# Reading a minibinder interface on ribonuclease VapC

The surface this binder covers runs across the helices of its target, over the adjoining loops and onto the edge of a sheet. The target is ribonuclease VapC from Cyanobacteriota, and the binder is a 70-residue miniprotein that meets it with an N-terminal loop and two helices. All structures and effects on binding here come from computation rather than measurement, so they may be mistaken.

Target sequence: MYLLDTNHCSYIIDNDPRVIAEFRSRSEASFAISIITYGELLYMVEKSSQKAGNLRTVQSFLDTIGLYLLDEETGIIYSQLKIAIFNQFAPKDQAKRRKASIQTLGFDDNDLWIAATALQHNLTLVSADSDFTRMQQVCPLTLESWK

Starting binder: QVRQRVPSQLRYRAMLAFIDYLSEVSAAAASSSPYSPARYDAAFDRYQAAIRPLVEEDDRRQEEEERRRQ

A model of the two together, with the target as the first chain:
Amino acid sequence: MYLLDTNHCSYIIDNDPRVIAEFRSRSEASFAISIITYGELLYMVEKSSQKAGNLRTVQSFLDTIGLYLLDEETGIIYSQLKIAIFNQFAPKDQAKRRKASIQTLGFDDNDLWIAATALQHNLTLVSADSDFTRMQQVCPLTLESWK
Amino acid sequence: QVRQRVPSQLRYRAMLAFIDYLSEVSAAAASSSPYSPARYDAAFDRYQAAIRPLVEEDDRRQEEEERRRQ
Repeated sequence: MYLLDTNHCSYIIDNDPRVIAEFRSRSEASFAISIITYGELLYMVEKSSQKAGNLRTVQSFLDTIGLYLLDEETGIIYSQLKIAIFNQFAPKDQAKRRKASIQTLGFDDNDLWIAATALQHNLTLVSADSDFTRMQQVCPLTLESWK
Repeated sequence: QVRQRVPSQLRYRAMLAFIDYLSEVSAAAASSSPYSPARYDAAFDRYQAAIRPLVEEDDRRQEEEERRRQ
């Protein structure tokens, strides 16, 4: 069972032949996105100059793919992941450590929520973003890249 | 979570219909013919007809879930 990140969804929507071929090769699998990716794709439409046409295409994609919502369990996993990242990557110097956040350590909160969704439902996250590879140091996240 | 519970085969076939729609849109955009909204709308209508089984199954499962909560 696969959870696609926002970039892989964009590759499909943009008709990328490599990513579409990887998708076609998995005829017995399930594919989904998180509600975080859902919102990010719609935000990309809001930023675009061709909103009406882009909305139809993006909404059509969203209508066909599976969707995972956030719930209380997702929140627990997110919080545990967030502190585990901080403990692993924060500086040992106390002055620098007090100023550190997951953002200063190079992580994005949206990615933590996507990873938490994958962990909660035992999904393979499809992403080429090295930040998810860094997360594997502190959690049993399963990753693939189709690029 | 209701949408992820639809049988994976039905959802996979609907995603193939979406990919076919993308191919039609790409072909129309690459054509030397003048822009024709009707061509894009016809492609969209074919896509919508193709995913109707998924939409109906999603709606059915959502209605069942509501009944169980009552």

Each variant is compared with the working design, the best binder so far, which at first is the starting sequence.

## Y12W

What does a larger ring, Y12W, do in the binder's first helix? Predicted affinity stays about the same, and the edit is left behind. The tyrosine lies against target F23, S27 and F31 and hydrogen-bonds to the backbone of R24. Tryptophan spreads onto target R24, R26 and E28 but gives up that bond, so the added surface may simply offset the loss.

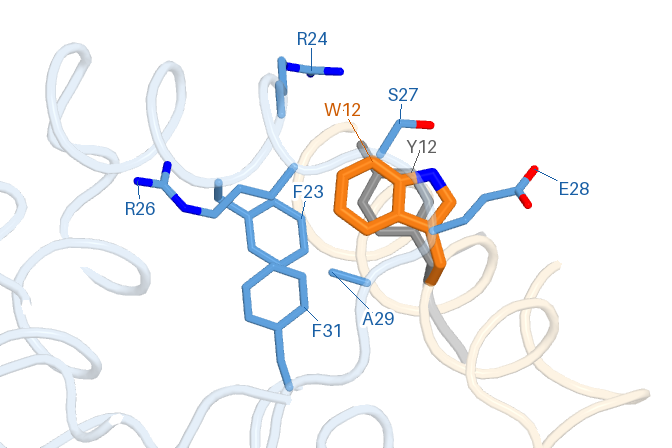
Y12W, with the old side chain in gray, the new one in orange and target residues, including F23, R24, S27 and F31, in blue. The close-ups each come from a single predicted structure, whose polar contacts are dashed; the text goes by what most predictions agree on, which may be fewer bonds.

## Y12R

And if the same position takes a flexible, charged side chain, Y12R? This variant is predicted to bind better and becomes the working design. Arginine leaves target F23 and F31 and hydrogen-bonds to the loop backbone at R26, S27 and A29. Its guanidinium group suits exposed carbonyls, which may explain the gain, although binder Q4 and R5 also make new bonds to the target backbone.

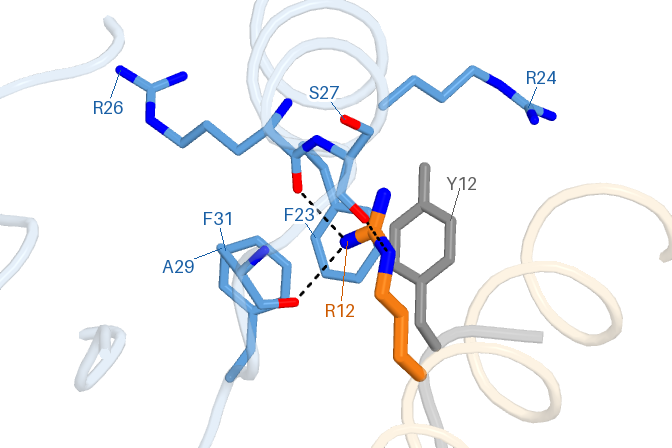
Y12R beside target F23, R26, S27, A29 and F31.

## P7S and S23Y

How does the binder fare with P7S in its loop and S23Y in its first helix? The pair is computed to be unfavorable and is dropped. Proline nestles against target S30, A32 and Y68, whereas serine touches M1 and bonds to the backbone of F31. Binder position 23 only grazes target N15 either way, and the second helix loses contacts with target R56. Losing proline's rigid ring is a plausible cost, but the edits cannot be separated.

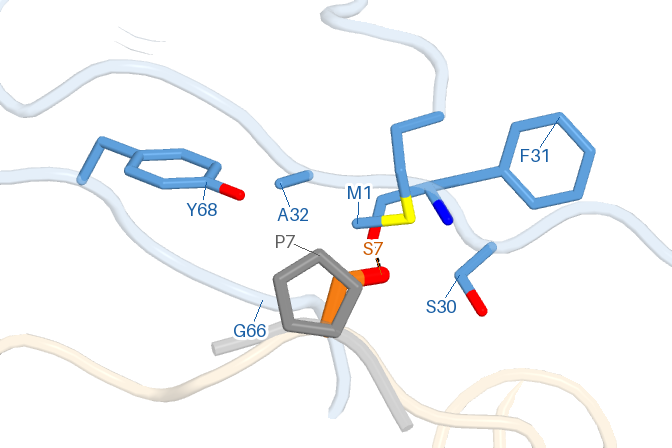
P7S among target M1, S30, F31, A32 and Y68.

## R11H and F18Q

What follows when R11H and F18Q enter the first helix together? The variant is far less likely to bind, by the model, and neither edit is kept. In the working design, R11 hydrogen-bonds to the backbone of target D63 and T64, while binder F18 rests against target T57, S60 and F61. Histidine has less reach and glutamine is polar, but the variant cannot be placed reliably, so its contacts are unknown.

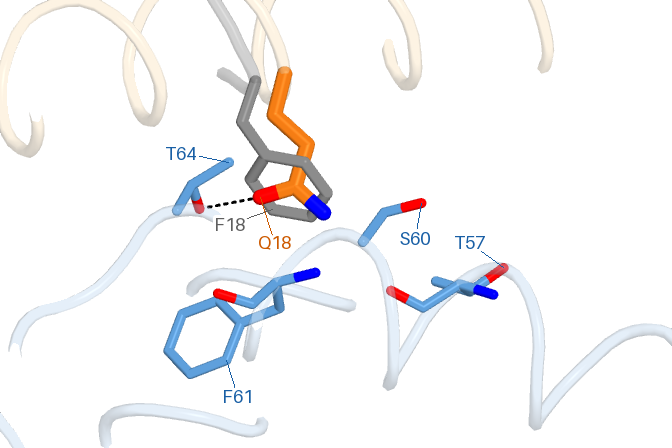
F18Q near target T57, S60, F61 and T64.

## F18D

Suppose only the phenylalanine changes, as F18D: what then? Predicted affinity decreases sharply, so F18 stays. Again no dependable bound structure emerges. A short, charged aspartate would cover little of target T57, S60 and F61, and would be costly to strip of water there. This single edit suggests that the patch favors a large nonpolar partner.

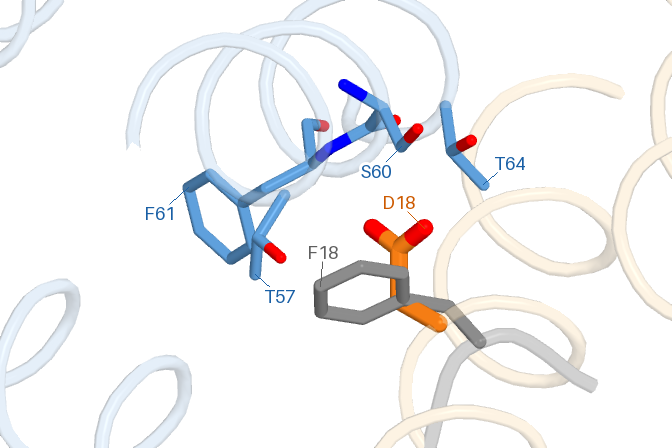
F18D, with the variant laid onto the earlier design's pose, beside target T57, S60, F61 and T64.

## L22S and D41Y

What comes of pairing L22S in the first helix with D41Y in the second? Predicted binding hardly moves, and the working design stands. Leucine's nonpolar contact with target I13 gives way to serine hydrogen bonds with the I13 backbone and N15. Binder D41 has a salt bridge to target R56, while tyrosine finds no lasting partner. Either the new bonds compensate, or the old contacts contribute little.

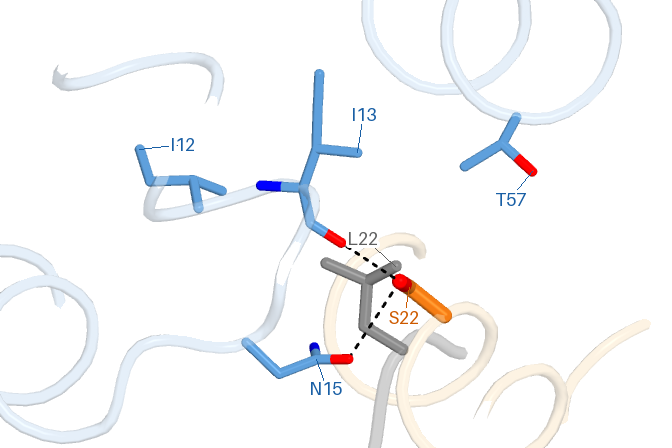
L22S next to target I12, I13, N15 and T57.

## M15Y

How does the middle of the interface respond to M15Y? This variant is predicted to bind far worse, and methionine remains. From the first helix, M15 fits among target F23, F61, T64 and I65. Tyrosine keeps target F23 and T64 but trades F61 and I65 for F31 and a backbone bond at A29. A flexible nonpolar chain probably fills this hollow in a way that a rigid ring cannot.

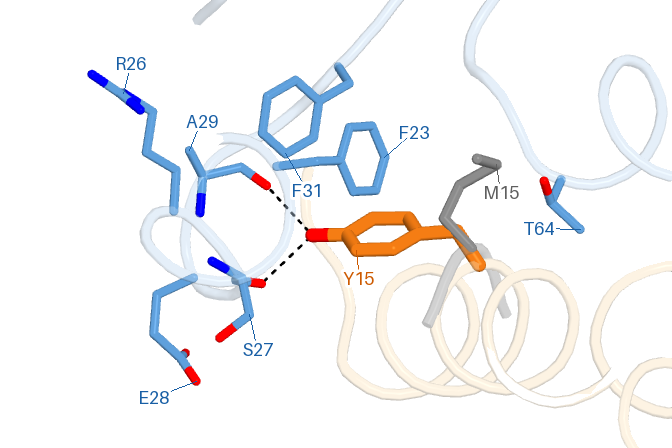
M15Y with target F23, A29, F31 and T64.

## Q4G

What happens when Q4G removes a side chain from the binder's loop? The edit is computed to be roughly neutral and is not adopted. Glutamine lies along target Y68 and L69 and bonds to the L69 backbone, while glycine only brushes L67 and L69. The glutamine's contacts therefore seem dispensable, perhaps because water satisfies the same polar groups about as well.

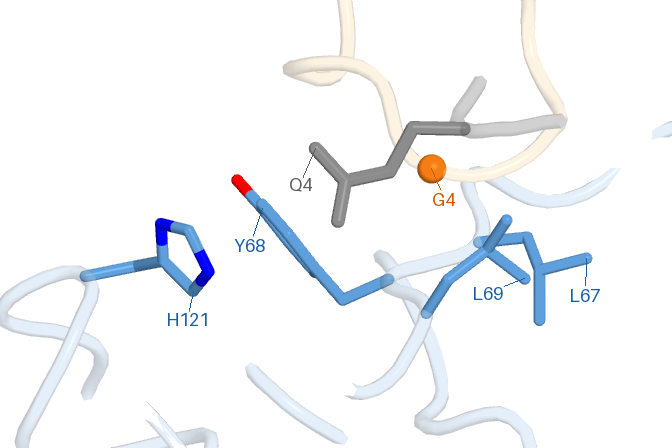
Q4G alongside target L67, Y68 and L69.

## I19Y and Y47L

If the first helix gains a tyrosine and the second loses one, through I19Y and Y47L, where does the balance fall? Predicted affinity decreases, and both are set aside. Binder I19 touches target I20 and F23, but tyrosine retains only F23. At binder position 47, leucine loses the bond to the backbone of target S60 and scarcely reaches that residue. The binder's loop also sheds contacts, so the cost cannot be assigned to one site.

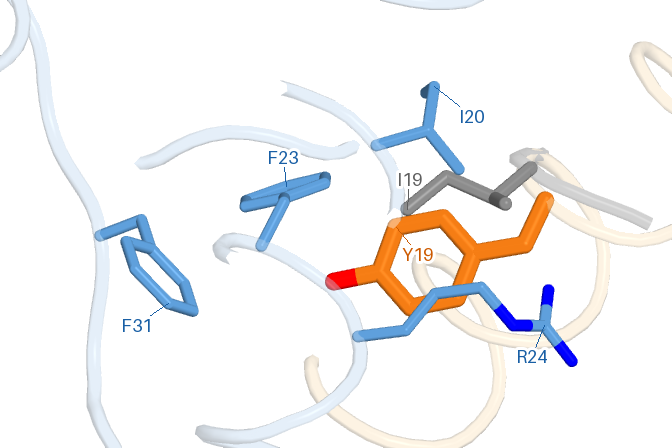
I19Y facing target I20, F23, R24 and F31.

## V6K

What does V6K do by putting a positive charge in the binder's loop? The variant is predicted to bind far better and becomes the working design. Direct contacts do not explain this: valine only skims target Y68, and lysine only skims G66 and Y68. Elsewhere, binder Q9 gains a bond to the backbone of target A29, and binder R12 settles against target F23 and F31, though other bonds disappear. The effect may be indirect, since lysine suits a water-exposed position better than valine does.

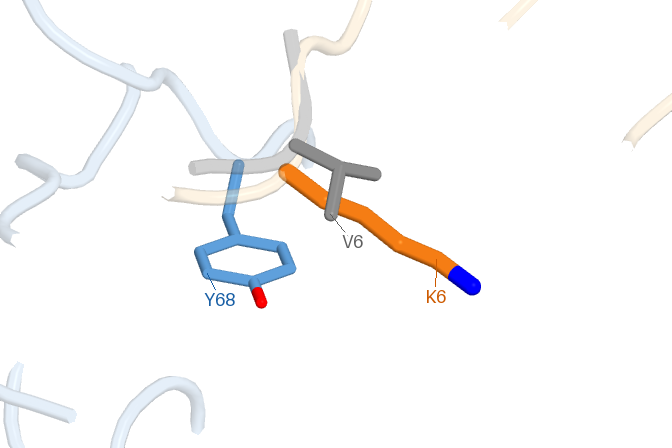
V6K near target Y68.

## R11D

What is the effect of reversing a charge in the first helix with R11D? It is computed to be strongly unfavorable, so arginine is retained. R11 donates hydrogen bonds to the backbone of target D63 and T64, where a helix ends and leaves carbonyls exposed. Aspartate hardly reaches target T64, I65 and G66. It cannot donate those bonds, and its charge is probably unwelcome near target D63.

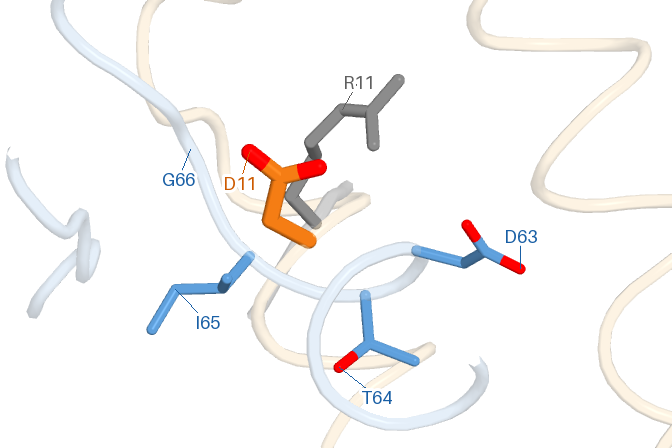
R11D opposite target D63, T64, I65 and G66.

## R12Y and Y47M

Where do R12Y in the first helix and Y47M in the second lead? Predicted affinity increases, and both pass into the working design. Like the arginine it replaces, Y12 touches target F23, S27 and F31; it also leans on R26, and its backbone bonds shift from R24 and R26 to F23 and R24. Binder M47 gives up tyrosine's hydrogen bonds to target S60 and T64, while binder L16 gains contact with target R24.

Earlier, arginine outranks tyrosine at binder position 12. The preference may change once K6 is present, or Y47M may supply the gain; no variant separates these possibilities.

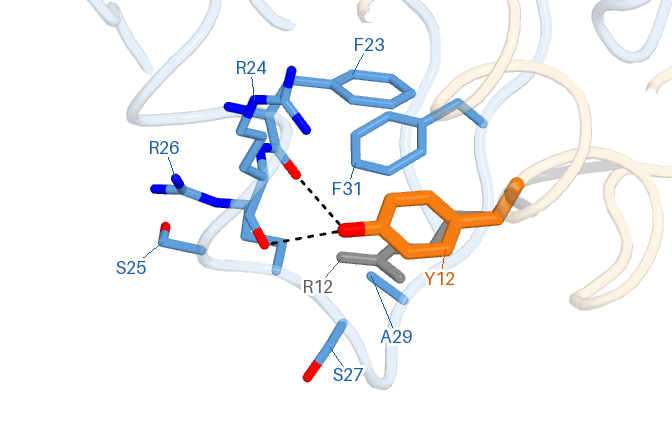
R12Y against target F23, R24, R26, S27 and F31.

## Y40T

How much does Y40T, in the second helix, matter? By the model, the variant is much less likely to bind, and Y40 stays. Tyrosine makes only glancing contact with target R56 and threonine has no steady partner, so their contacts leave the result unexplained. Threonine is a poorer helix former and might disturb the binder's own structure, which would fit the contacts lost by binder R5 and L22.

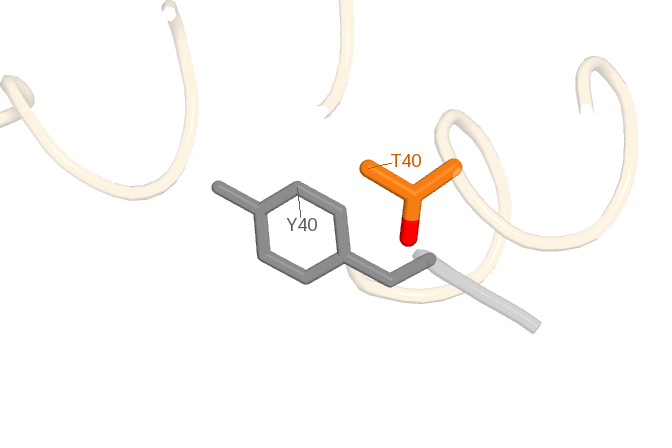
Y40T, with the old binder laid onto the new pose and no target residue close enough to draw.

## F18R and L22V

What about F18R with L22V, a turn apart on the first helix? Together they are predicted to bind much worse, and they are discarded. Arginine still touches target S60 and F61 and bonds to the T57 backbone, but it brings charge to the site of a nonpolar ring. Valine contacts target N15 in place of leucine's I12 and I13. The earlier F18D result casts suspicion on F18R.

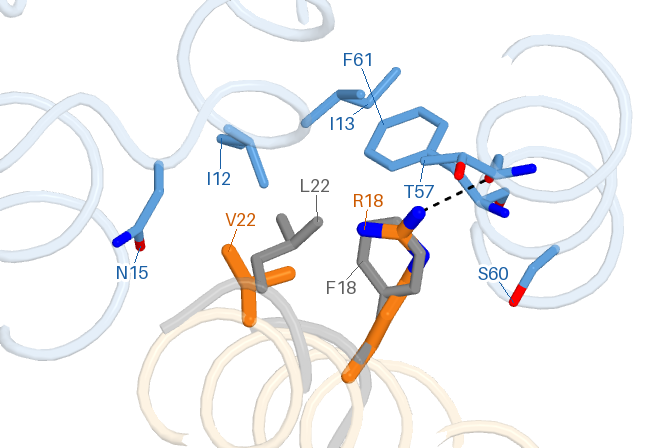
F18R and L22V with target I12, I13, N15, T57, S60 and F61.

## L22V and S23A

Does the answer differ when L22V comes with S23A? This time predicted affinity is essentially unchanged, and the working design stays as it is. Valine only loosely approaches target I12 and I13, binder F18 picks up contact with target I13, and alanine, like serine, just brushes target N15. Since valine is tolerated here, F18R is the likelier cause of the previous loss.

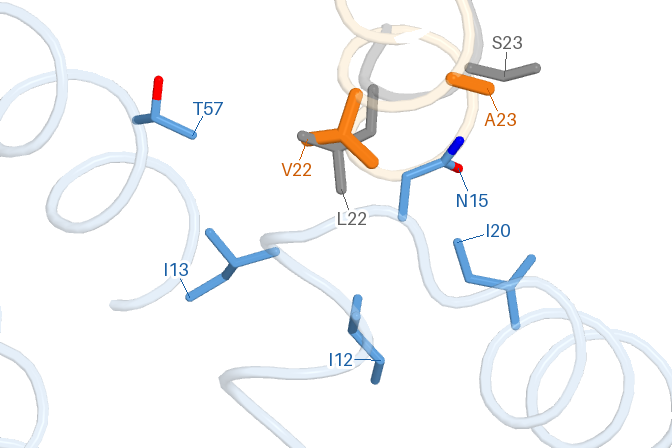
L22V and S23A near target I12, I13, N15 and I20.

## M47R

How does the second helix take a charge, with M47R? The edit is computed to be unfavorable, and methionine is kept. M47 sits at the fringe of target S60, arginine makes no stable contact, and the other contacts hold, so they offer little explanation. An uncharged side chain may sit more comfortably at this edge.

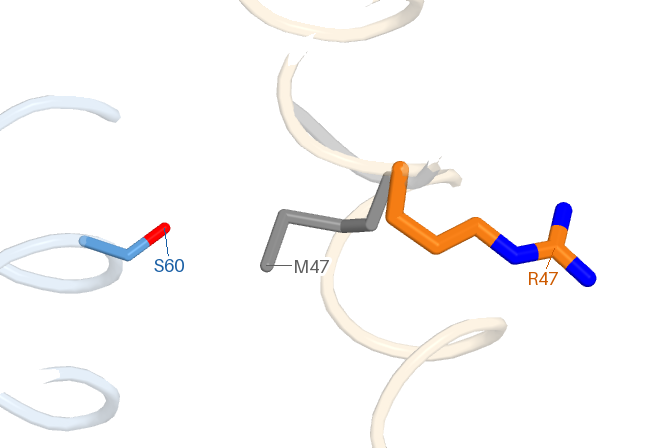
M47R beside target S60.

## The best design

The best design overall is the variant made by R12Y and Y47M, which is predicted to bind far better than the start and has a confidently modelled interface. Because position 12 returns to tyrosine, its only net edits are V6K and Y47M.

Final binder: QVRQRKPSQLRYRAMLAFIDYLSEVSAAAASSSPYSPARYDAAFDRMQAAIRPLVEEDDRRQEEEERRRQ

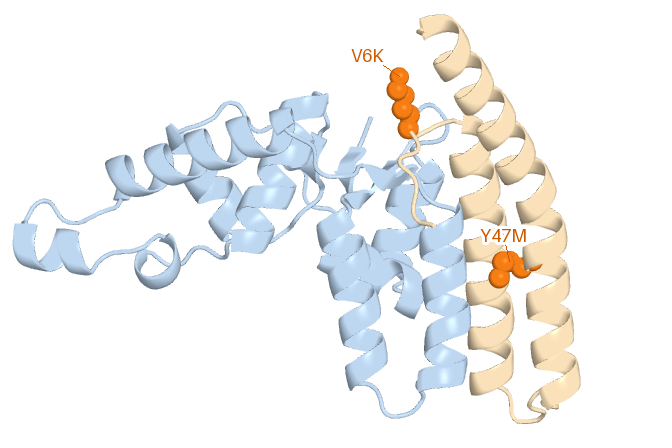
The whole final complex, with the target in pale blue, the binder in pale orange and the side chains that differ from the start as orange spheres.

## What does this target want from a binder?

The predictions favor a nonpolar face on the binder's first helix: flexible M15 among target F23, F61 and I65, aromatic F18 against target T57, S60 and F61, and probably aliphatic I19 beside target I20. Around it, they favor hydrogen-bond donors for the target's exposed backbone, especially binder R11 at target D63 and T64. Binder position 12 accepts tyrosine, tryptophan or arginine, in an order that may depend on the rest of the sequence.

At the binder's margins, the predictions favor K6, Y40, methionine over arginine at 47 and, less certainly, P7. Binder positions 4 and 22 appear more forgiving. The edits to avoid, by the model, are charge at 18, tyrosine at 15, aspartate at 11 and threonine at 40, a position that seems to matter even though it scarcely meets the target.